# Designing an antibody Fv against a Sphingomonas DUF6894 family protein

Target sequence: MPQFFLHLHECGRVTRDEEGFEFASVDDARQEAIRSARDIMCGTMHDGTLCLGCHIEVQDARGGPSFVVPFREAVRVSED

Starting Fv, each chain numbered sequentially: VH: DVQLQESGPGLVKPSQSLSLTCSVTGYPLTRYDGLNWIRQFPGNKLEWMGYIFLSGQITYNPSLKNRVSITRDTSKNQFFLKLNSVTAEDTARYYCTRLDDDGLYWGQGTLVTVSA VL: DIVMTQSQKFMSTSVGDRVSITCKASQNVNKLLAWYQQKPGQSPKLLIYSISTRDTGVPDRFTGSGSGTDFTLTINNMKSEDLADYFCQQNYVSPRTFGAGTKLELK

The predicted pose of the binder on its target:
């Protein structure tokens, strides 16, 4: 089963995923990145902070392109 | 089922730009389907140049970022590489590669020769 | 950049032999090491990722091993169709980098 690594990028700091995850598809890895971004944002909202400029880098161990899931794309932000 | 076809001029003069197209056929692409550009020099050395997704997300090899531009046309399932200010050291076979749920696909590559 | 070194540029071997191709990274690349095979006139083909996981359709005579900075591709029961260039690649950090390759030749 393909292996993916989900790295957290926060204002230039990178917290690397050293263990990895196994997913059947790239879309499954993307959904986990979305869920992880939302979990982090929920955790920081208690402290009154929200990092919309942060992102999860999704890396496929098979050497394909890495893509990012920006925190702002993991949620819908309304101003009305 | 998935086909990747590189195309471009073959011969480019020094100091000009080379422009390549990667056409993807087969299954419909999603916004998280993406494409690497990789080149192979005479002597077989491989260099990753960068990648782009249909979403528009891009990452470049830092050694090339001042010269390379990777773009796409979502309506045509095409991806483009432009490399500016070429020299003889840019002579290589240029590949596009795609990774999806079914595997890693490489095109046949297109040879670009930079010569006066 | 992480430099990937394949110290043996050429290796001569015989059908049926066990062949080991080495790759050394200039920094720890965790598990993010892949091996590619390129036969003459063909595009590179992924053989192994995550150090030891064979890609779909790769014969079990190909095995990967190692950790951290030192990695090995082993071909058990060498066959004439295994005549190719072999490249390692790290995918741990950008830019992704390849070794210079090892050309496997039959005697």
């Amino acid at each position: 089963m393909p292996q993916f690594f989900l790295h957290l990028h926060e204002c230039g700091r990178v917290t690397r995923d050293e263990e990895g995850f196994e997913f059947a598809s790239v879309d499954d890895a993307r959904q986990e990145a979305i869920r992880s971004a939302r979990d982090i944002m929920c955790g920081t909202m208690h402290d009154g902070t929200l990092c919309l400029g942060c992102h999860i880098e999704v890396q496929d161990a098979r050497g394909g392109p890495s893509f990012v899931v920006p925190f702002r794309e993991a949620v819908r932000v309304s101003e009305d | 089922d998935v086909q990747l076809q590189e195309s471009g001029p073959g011969l480019v003069k020094p100091s000009q730009s080379l422009s390549l197209t990667c056409s993807v056929t087969g299954y419909p692409l999603t916004r998280y389907d993406g494409l690497n550009w990789i080149r192979q020099f005479p002597g077989n050395k491989l260099e990753w140049m960068g990648y782009i997704f249909l979403s528009g997300q891009i990452t470049y090899n830092p050694s090339l970022k001042n010269r390379v531009s990777i773009t796409r046309d979502t309506s045509k399932n095409q991806f483009f590489l432009k490399l500016n200010s070429v020299t003889a050291e840019d002579t290589a076979r240029y590949y596009c590669t795609r990774l999806d749920d079914d595997g890693l696909y490489w095109g046949q590559g297109t040879l670009v020769t930079v010569s006066a | 950049d992480i430099v990937m070194t394949q110290s043996q540029k050429f290796m001569s071997t015989s059908v049926g032999d066990r062949v080991s191709i080495t790759c050394k990274a200039s920094q720890n690349v965790n598990k993010l090491l892949a091996w590619y095979q390129q036969k003459p006139g063909q595009s590179p083909k992924l053989l192994i990722y995550s150090i030891s996981t064979r890609d779909t359709g790769v014969p079990d005579r190909f095995t990967g091993s190692g950790s951290g900075t030192d990695f090995t591709l082993t071909i058990n029961n060498m066959k004439s169709e295994d005549l190719a260039d072999y490249f390692c690649q790290q995918n741990y950090v950008s830019p992704r980098t390849f070794g210079a390759g090892t050309k496997l030749e039959l005697k």

All structures and binding effects here are computed predictions, not measurements.

## 1. Heavy-chain F53L and light-chain Y92W

Predicted binding is greatly improved by F53L with Y92W, and this variant becomes the current lead. In CDR-H2, leucine keeps the phenylalanine's contacts with target P65 and F67 but lets go of S66. In CDR-L3, tryptophan retains the packing and backbone hydrogen bond to target R16, and lies against E18 where tyrosine hydrogen-bonded to it.

Heavy-chain N36 and light-chain K31 gain hydrogen bonds to the target backbone, while light-chain N30 and R96 each lose a bond. The broader indole ring may cover its patch better, but the two substitutions share the credit.

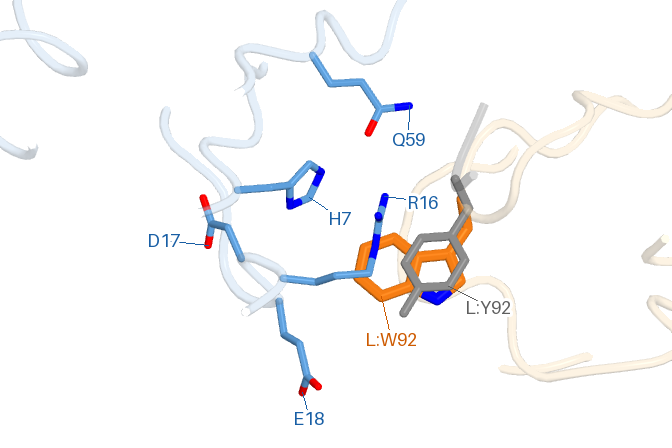
Light-chain Y92W near target R16, E18 and Q59, with the old side chain gray, the new one orange and target residues blue. In every panel, a dashed line is a polar contact in that particular model; the text goes by what most predictions agree on, which may be fewer bonds.

## 2. Heavy-chain L53S and light-chain Y49W

The L53S and Y49W variant ranks worse than the current lead. Serine still meets target F67 but no longer reaches P65. At light-chain framework position 49, tryptophan preserves the contacts with target P2, A61 and R62, but loses tyrosine's hydrogen bond to the M1 backbone. Either loss could contribute.

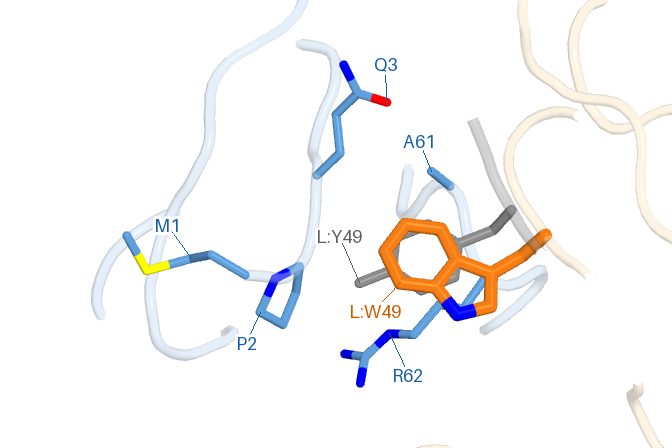
Light-chain Y49W beside target M1, P2, A61 and R62.

## 3. Heavy-chain Y51S and light-chain T53L

Together, Y51S and T53L are predicted to be neutral, so the lead stays. In CDR-H2, serine keeps target P65 but gives up tyrosine's packing and hydrogen bond at S66. In CDR-L2, leucine grazes target M1 and Q3, where threonine had no stable contact. The tyrosine's hold on S66 seems dispensable, unless the leucine compensates.

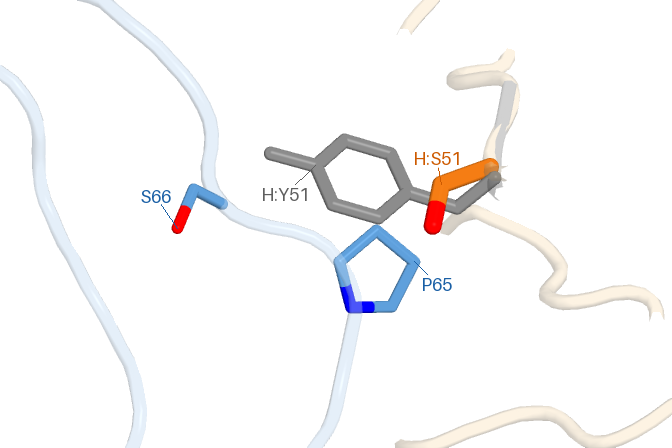
Heavy-chain Y51S with target P65 and S66.

## 4. Heavy-chain D102G and light-chain R96L

With D102G and R96L, predicted binding is sharply reduced, and no reliable complex emerges. In the lead, D102 of CDR-H3 only brushes target R62, whereas R96 of CDR-L3 hydrogen-bonds to the backbone of target G63 and G64. Leucine's side chain cannot donate those bonds, making it the likelier cause, though glycine might also loosen CDR-H3.

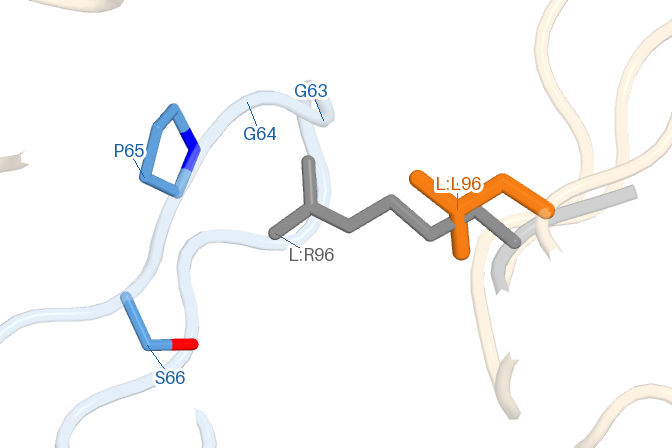
Light-chain R96L at the target loop from G63 to S66.

## 5. Heavy-chain L99N and light-chain Y49V

This variant, pairing L99N with Y49V, comes out far behind in the prediction and cannot be placed confidently on the target. In the lead, L99 of CDR-H3 rests against target D60, R62 and G64, and light-chain Y49 spans M1, P2, A61 and R62. A polar asparagine and a short valine plausibly strip away much of the packing around R62.

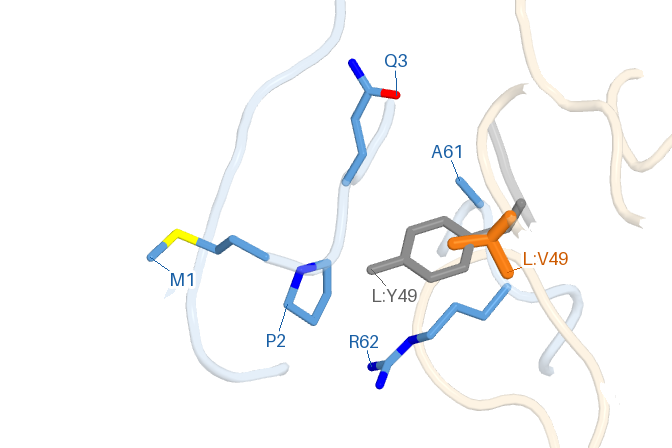
Light-chain Y49V, laid onto the earlier design's pose, near target M1, P2, A61 and R62.

## 6. Heavy-chain G34V and light-chain L32F

Combining G34V and L32F is predicted to be strongly deleterious, and the binding mode becomes uncertain. In the lead, G34 of CDR-H1 just reaches target P65, and L32 of CDR-L1 nestles against F5 and A61. Both substitutions add bulk close to the target, so crowding at either site is a reasonable guess.

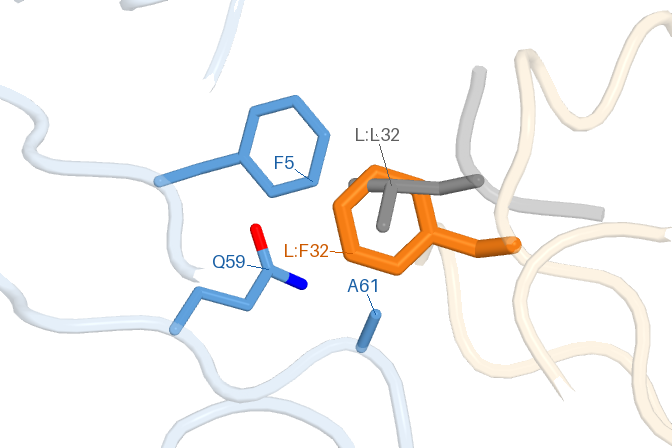
Light-chain L32F beside target F5, Q59 and A61.

## 7. Heavy-chain D101E and light-chain T53N

Predicted binding is essentially unchanged by D101E with T53N, and neither is kept. Aspartate in CDR-H3 contacts target S25 and hydrogen-bonds to the V26 backbone and, through its own backbone, to R62. The longer glutamate only skims R62, while the light-chain asparagine adds a faint touch on target Q3. The contacts don't explain why these losses cost so little.

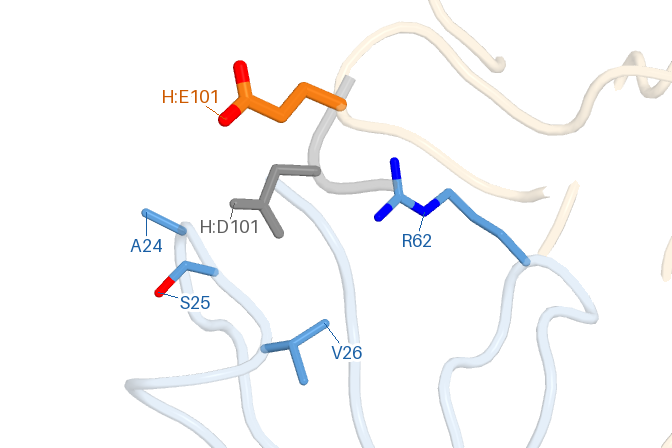
Heavy-chain D101E near target S25, V26 and R62.

## 8. Heavy-chain S55A and light-chain N30G

The variant with S55A and N30G ranks higher and takes over as the current lead. Position 55 in CDR-H2 has no lasting target contact as either residue, and glycine in CDR-L1 gives up asparagine's contact with target E18. Light-chain L32 now also reaches target Q59, while heavy-chain Q57 loses its hydrogen bond to the V68 backbone. The benefit may be indirect, perhaps from glycine letting CDR-L1 settle differently.

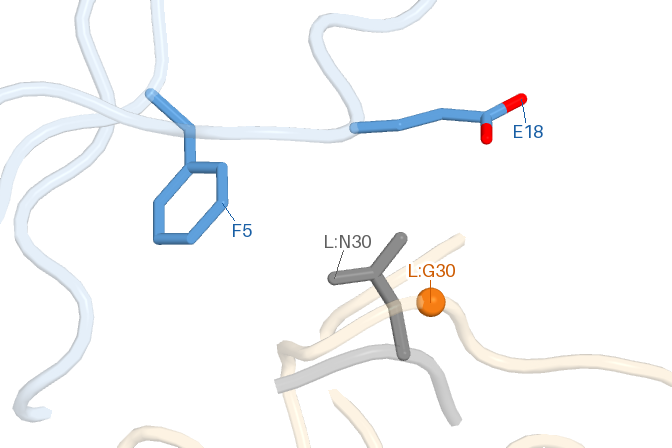
Light-chain N30G near target F5 and E18.

## 9. Heavy-chain L99T and light-chain V93Y

L99T plus V93Y ranks lower than the current lead. Threonine still contacts target R62 and G64, and replaces leucine's packing against D60 with a hydrogen bond. In CDR-L3, valine sat against target R16, but the larger tyrosine hardly meets it. The new bond apparently does not pay for the lost nonpolar packing, even with light-chain W92 now reaching target H7.

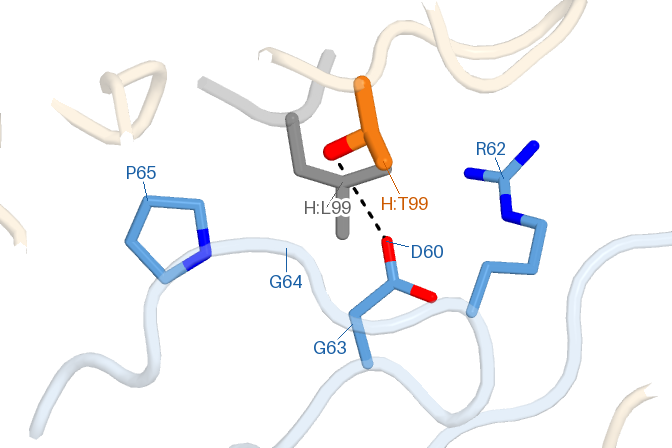
Heavy-chain L99T among target D60, R62 and G64.

## 10. Heavy-chain Y32G and D100Q

Predicted binding is greatly reduced when Y32G and D100Q are combined. The CDR-H1 tyrosine lies against target R30 and F67, and glycine keeps neither contact. In CDR-H3, the backbone hydrogen bond from position 100 to target R62 fades to a glancing contact. Losing a whole ring probably matters, although removing a negative charge near an arginine could too.

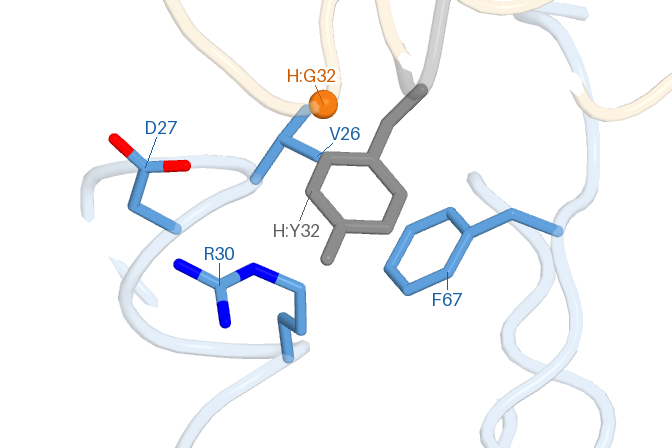
Heavy-chain Y32G beside target V26, R30 and F67.

## 11. Heavy-chain L53S and G103E

Paired with G103E, L53S comes out behind in the prediction. Leucine in the current lead covers target P65, S66 and F67, but serine reaches only F67. Position 103 in CDR-H3 remains at the fringe of target R62 with no salt bridge, though heavy-chain D101 and D102 gain backbone hydrogen bonds to that arginine. Both L53S variants so far rank worse, suggesting that serine is too small or polar here.

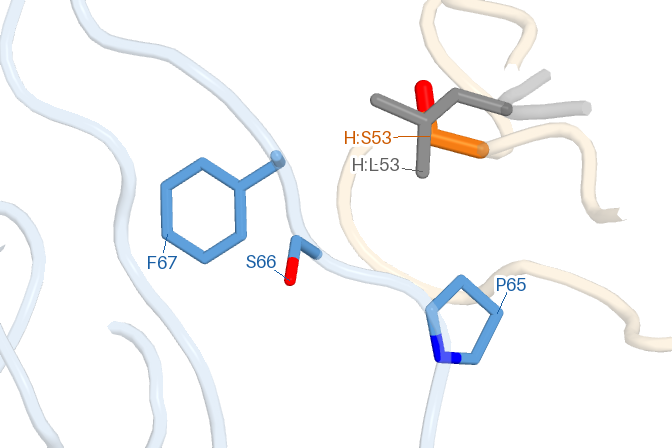
Heavy-chain L53S against target P65, S66 and F67.

## 12. Heavy-chain L53M and light-chain N91T

L53M with N91T is predicted to be beneficial, and both carry forward into the new lead. Methionine, flexible and nonpolar, covers target P65, S66 and F67 just as leucine did. Threonine in CDR-L3 keeps the backbone hydrogen bond to target Q59 and adds one from its side chain. Heavy-chain D101 also gains a backbone bond to target R62. The added bond to Q59 is an appealing explanation, but methionine may contribute.

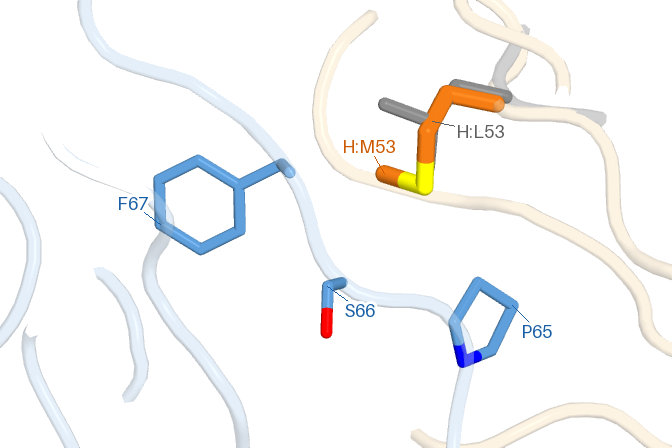
Heavy-chain L53M against target P65, S66 and F67.

## 13. Heavy-chain G34L and D101S

The G34L and D101S variant ranks far worse. Leucine presses against target G64 and P65, while serine loses aspartate's contacts with S25 and V26 and its bond to R62. Heavy-chain Y32 and Y51 gain contacts, but the hydrogen bonds from heavy-chain N36 to target G63 and light-chain Y49 to target M1 disappear. Since variant 7 tolerates similar losses at position 101, the leucine is the stronger suspect.

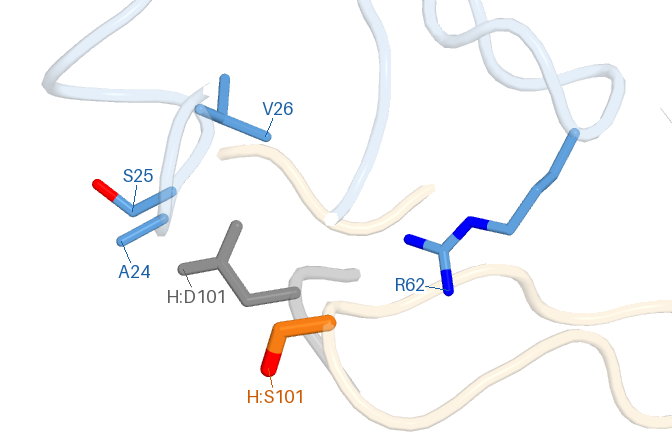
Heavy-chain D101S near target S25, V26 and R62.

## 14. Heavy-chain D102Y and light-chain T91N

Predicted binding is reduced by D102Y with the reversion T91N. Tyrosine loses aspartate's marginal contact with target R62, and neighboring heavy-chain D101 loses its backbone bond to that residue. Asparagine keeps only the backbone hydrogen bond to target Q59. This fits a useful role for threonine's hydroxyl, although D102Y prevents a clean test.

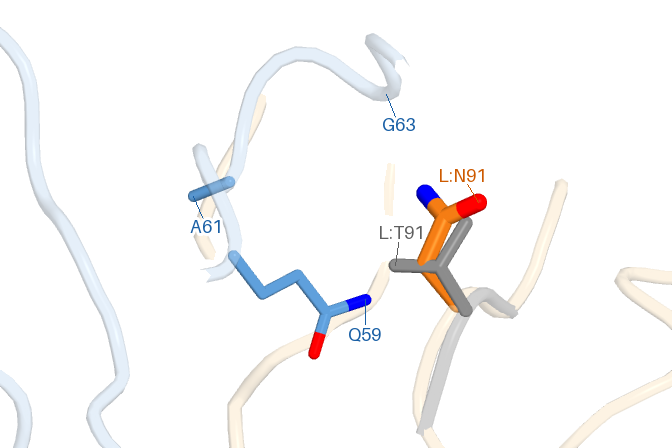
Light-chain T91N near target Q59, A61 and G63.

## 15. Heavy-chain G34L and light-chain R96Y

Together, G34L and R96Y come out far behind in the prediction. Leucine contacts target P65, and tyrosine lies against G64 and P65 in place of arginine's hydrogen bonds to the G63 and G64 backbone. As in variant 13, heavy-chain N36 loses its bond to target G63, hinting that bulk at position 34 displaces this loop. Heavy-chain M53 also slips off target P65, and light-chain K31 loses its bond to the E19 backbone.

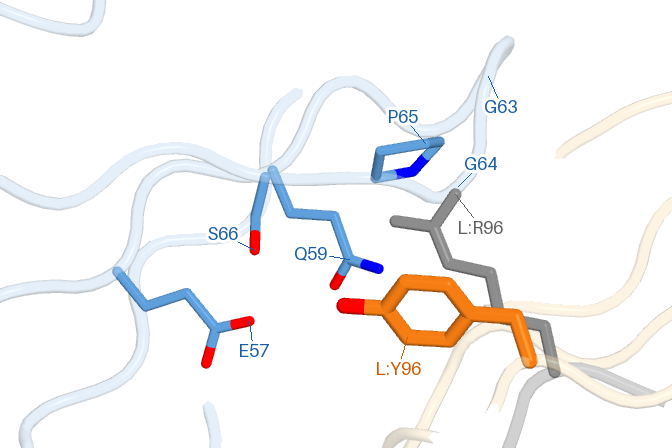
Light-chain R96Y beside target G63, G64, P65 and S66.

## 16. Heavy-chain Y51L and light-chain L32W

Y51L with L32W is predicted to be highly deleterious, leaving no trustworthy docked structure. In the lead, heavy-chain Y51 contacts target P65 and S66, and light-chain L32 fits among F5, Q59 and A61. Serine is tolerated at position 51 in variant 3, whereas an aromatic at light-chain 32 also accompanies a large drop in variant 6. The inference is that tryptophan overfills this site.

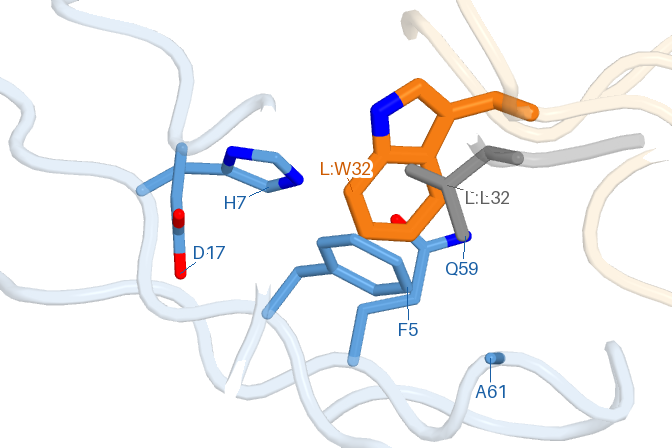
Light-chain L32W among target F5, Q59 and A61.

## 17. Heavy-chain M53Y and light-chain Y49W

The variant carrying M53Y and Y49W ranks lower. Tyrosine at heavy-chain 53 touches only target F67, leaving P65 and S66, so its rigid ring may follow this surface less well than methionine. Tryptophan keeps the packing with target P2, Q3, A61 and R62 but again loses the bond to the M1 backbone. Light-chain T53 also loses its hydrogen bond to target Q3.

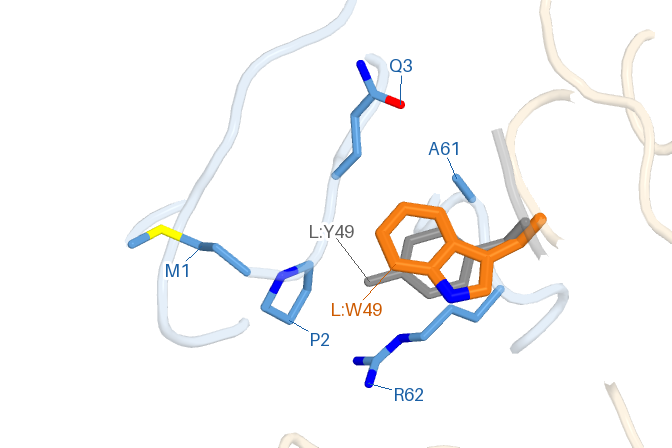
Light-chain Y49W beside target M1, P2, Q3, A61 and R62.

## 18. Heavy-chain R31N and light-chain L32P

R31N with L32P ranks worse, so the current lead stands. The CDR-H1 arginine only grazes target E73 in the lead, and asparagine makes no consistent contact. Proline keeps target F5 and Q59 but loses A61, and light-chain Y49 loses target P2. Proline may underfill the site or constrain CDR-L1, though the lost positive charge could also count.

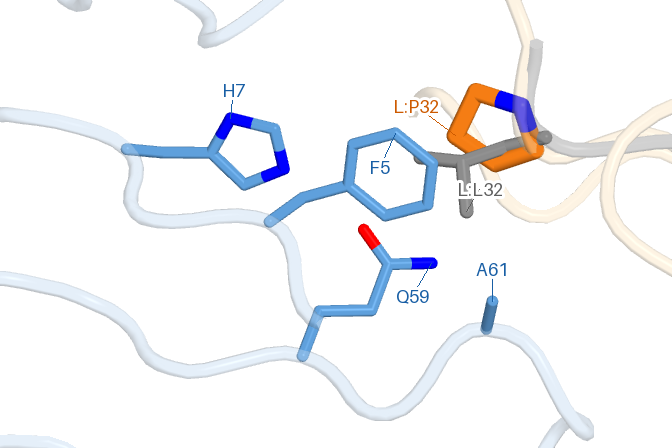
Light-chain L32P among target F5, Q59 and A61.

## What this target wants from a binder

Variant 12 is the best design overall and ranks far better than the start. It carries heavy-chain F53M and S55A, and light-chain N30G, N91T and Y92W.

Final sequence: VH: DVQLQESGPGLVKPSQSLSLTCSVTGYPLTRYDGLNWIRQFPGNKLEWMGYIMLAGQITYNPSLKNRVSITRDTSKNQFFLKLNSVTAEDTARYYCTRLDDDGLYWGQGTLVTVSA VL: DIVMTQSQKFMSTSVGDRVSITCKASQNVGKLLAWYQQKPGQSPKLLIYSISTRDTGVPDRFTGSGSGTDFTLTINNMKSEDLADYFCQQTWVSPRTFGAGTKLELK

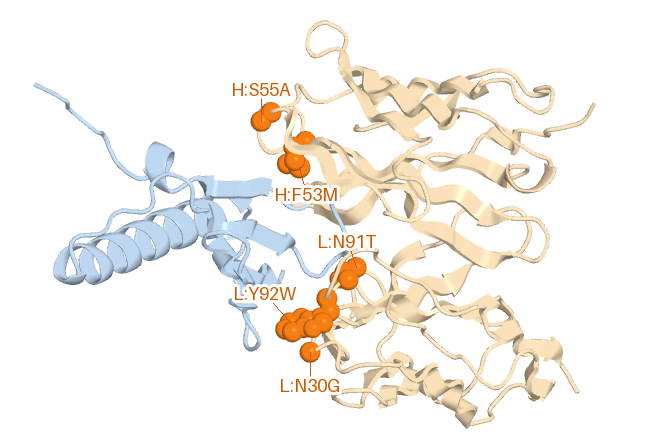
The final complex, with the target pale blue, the binder pale orange and side chains that differ from the start as orange spheres.

Every variant changes two residues, so individual preferences remain inferences. The predictions favor a close grip on the target stretch from Q59 to F67. Around target R62, that means nonpolar leucine at heavy-chain 99 and tyrosine at light-chain 49, which also bonds to the M1 backbone. At target G63 and G64, they favor the hydrogen-bond donor R96 on the light chain, with glycine at heavy-chain 34 leaving room for the loop.

On the heavy-chain side, the predictions favor methionine or leucine at 53 across target P65 to F67, and the Y32 ring against target R30 and F67. On the light-chain side, they favor a medium-sized leucine at 32 among target F5, Q59 and A61, threonine at 91 bonding to Q59, and tryptophan at 92 over R16 and E18.

The predictions disfavor bulk at heavy-chain 34, serine or tyrosine at heavy-chain 53, and polar replacements for heavy-chain L99. On the light chain, they disfavor aromatics or proline at 32 and replacing Y49 or R96. Heavy-chain 51 and 101 and light-chain 53 appear more forgiving, though only some replacements there leave predicted binding unchanged.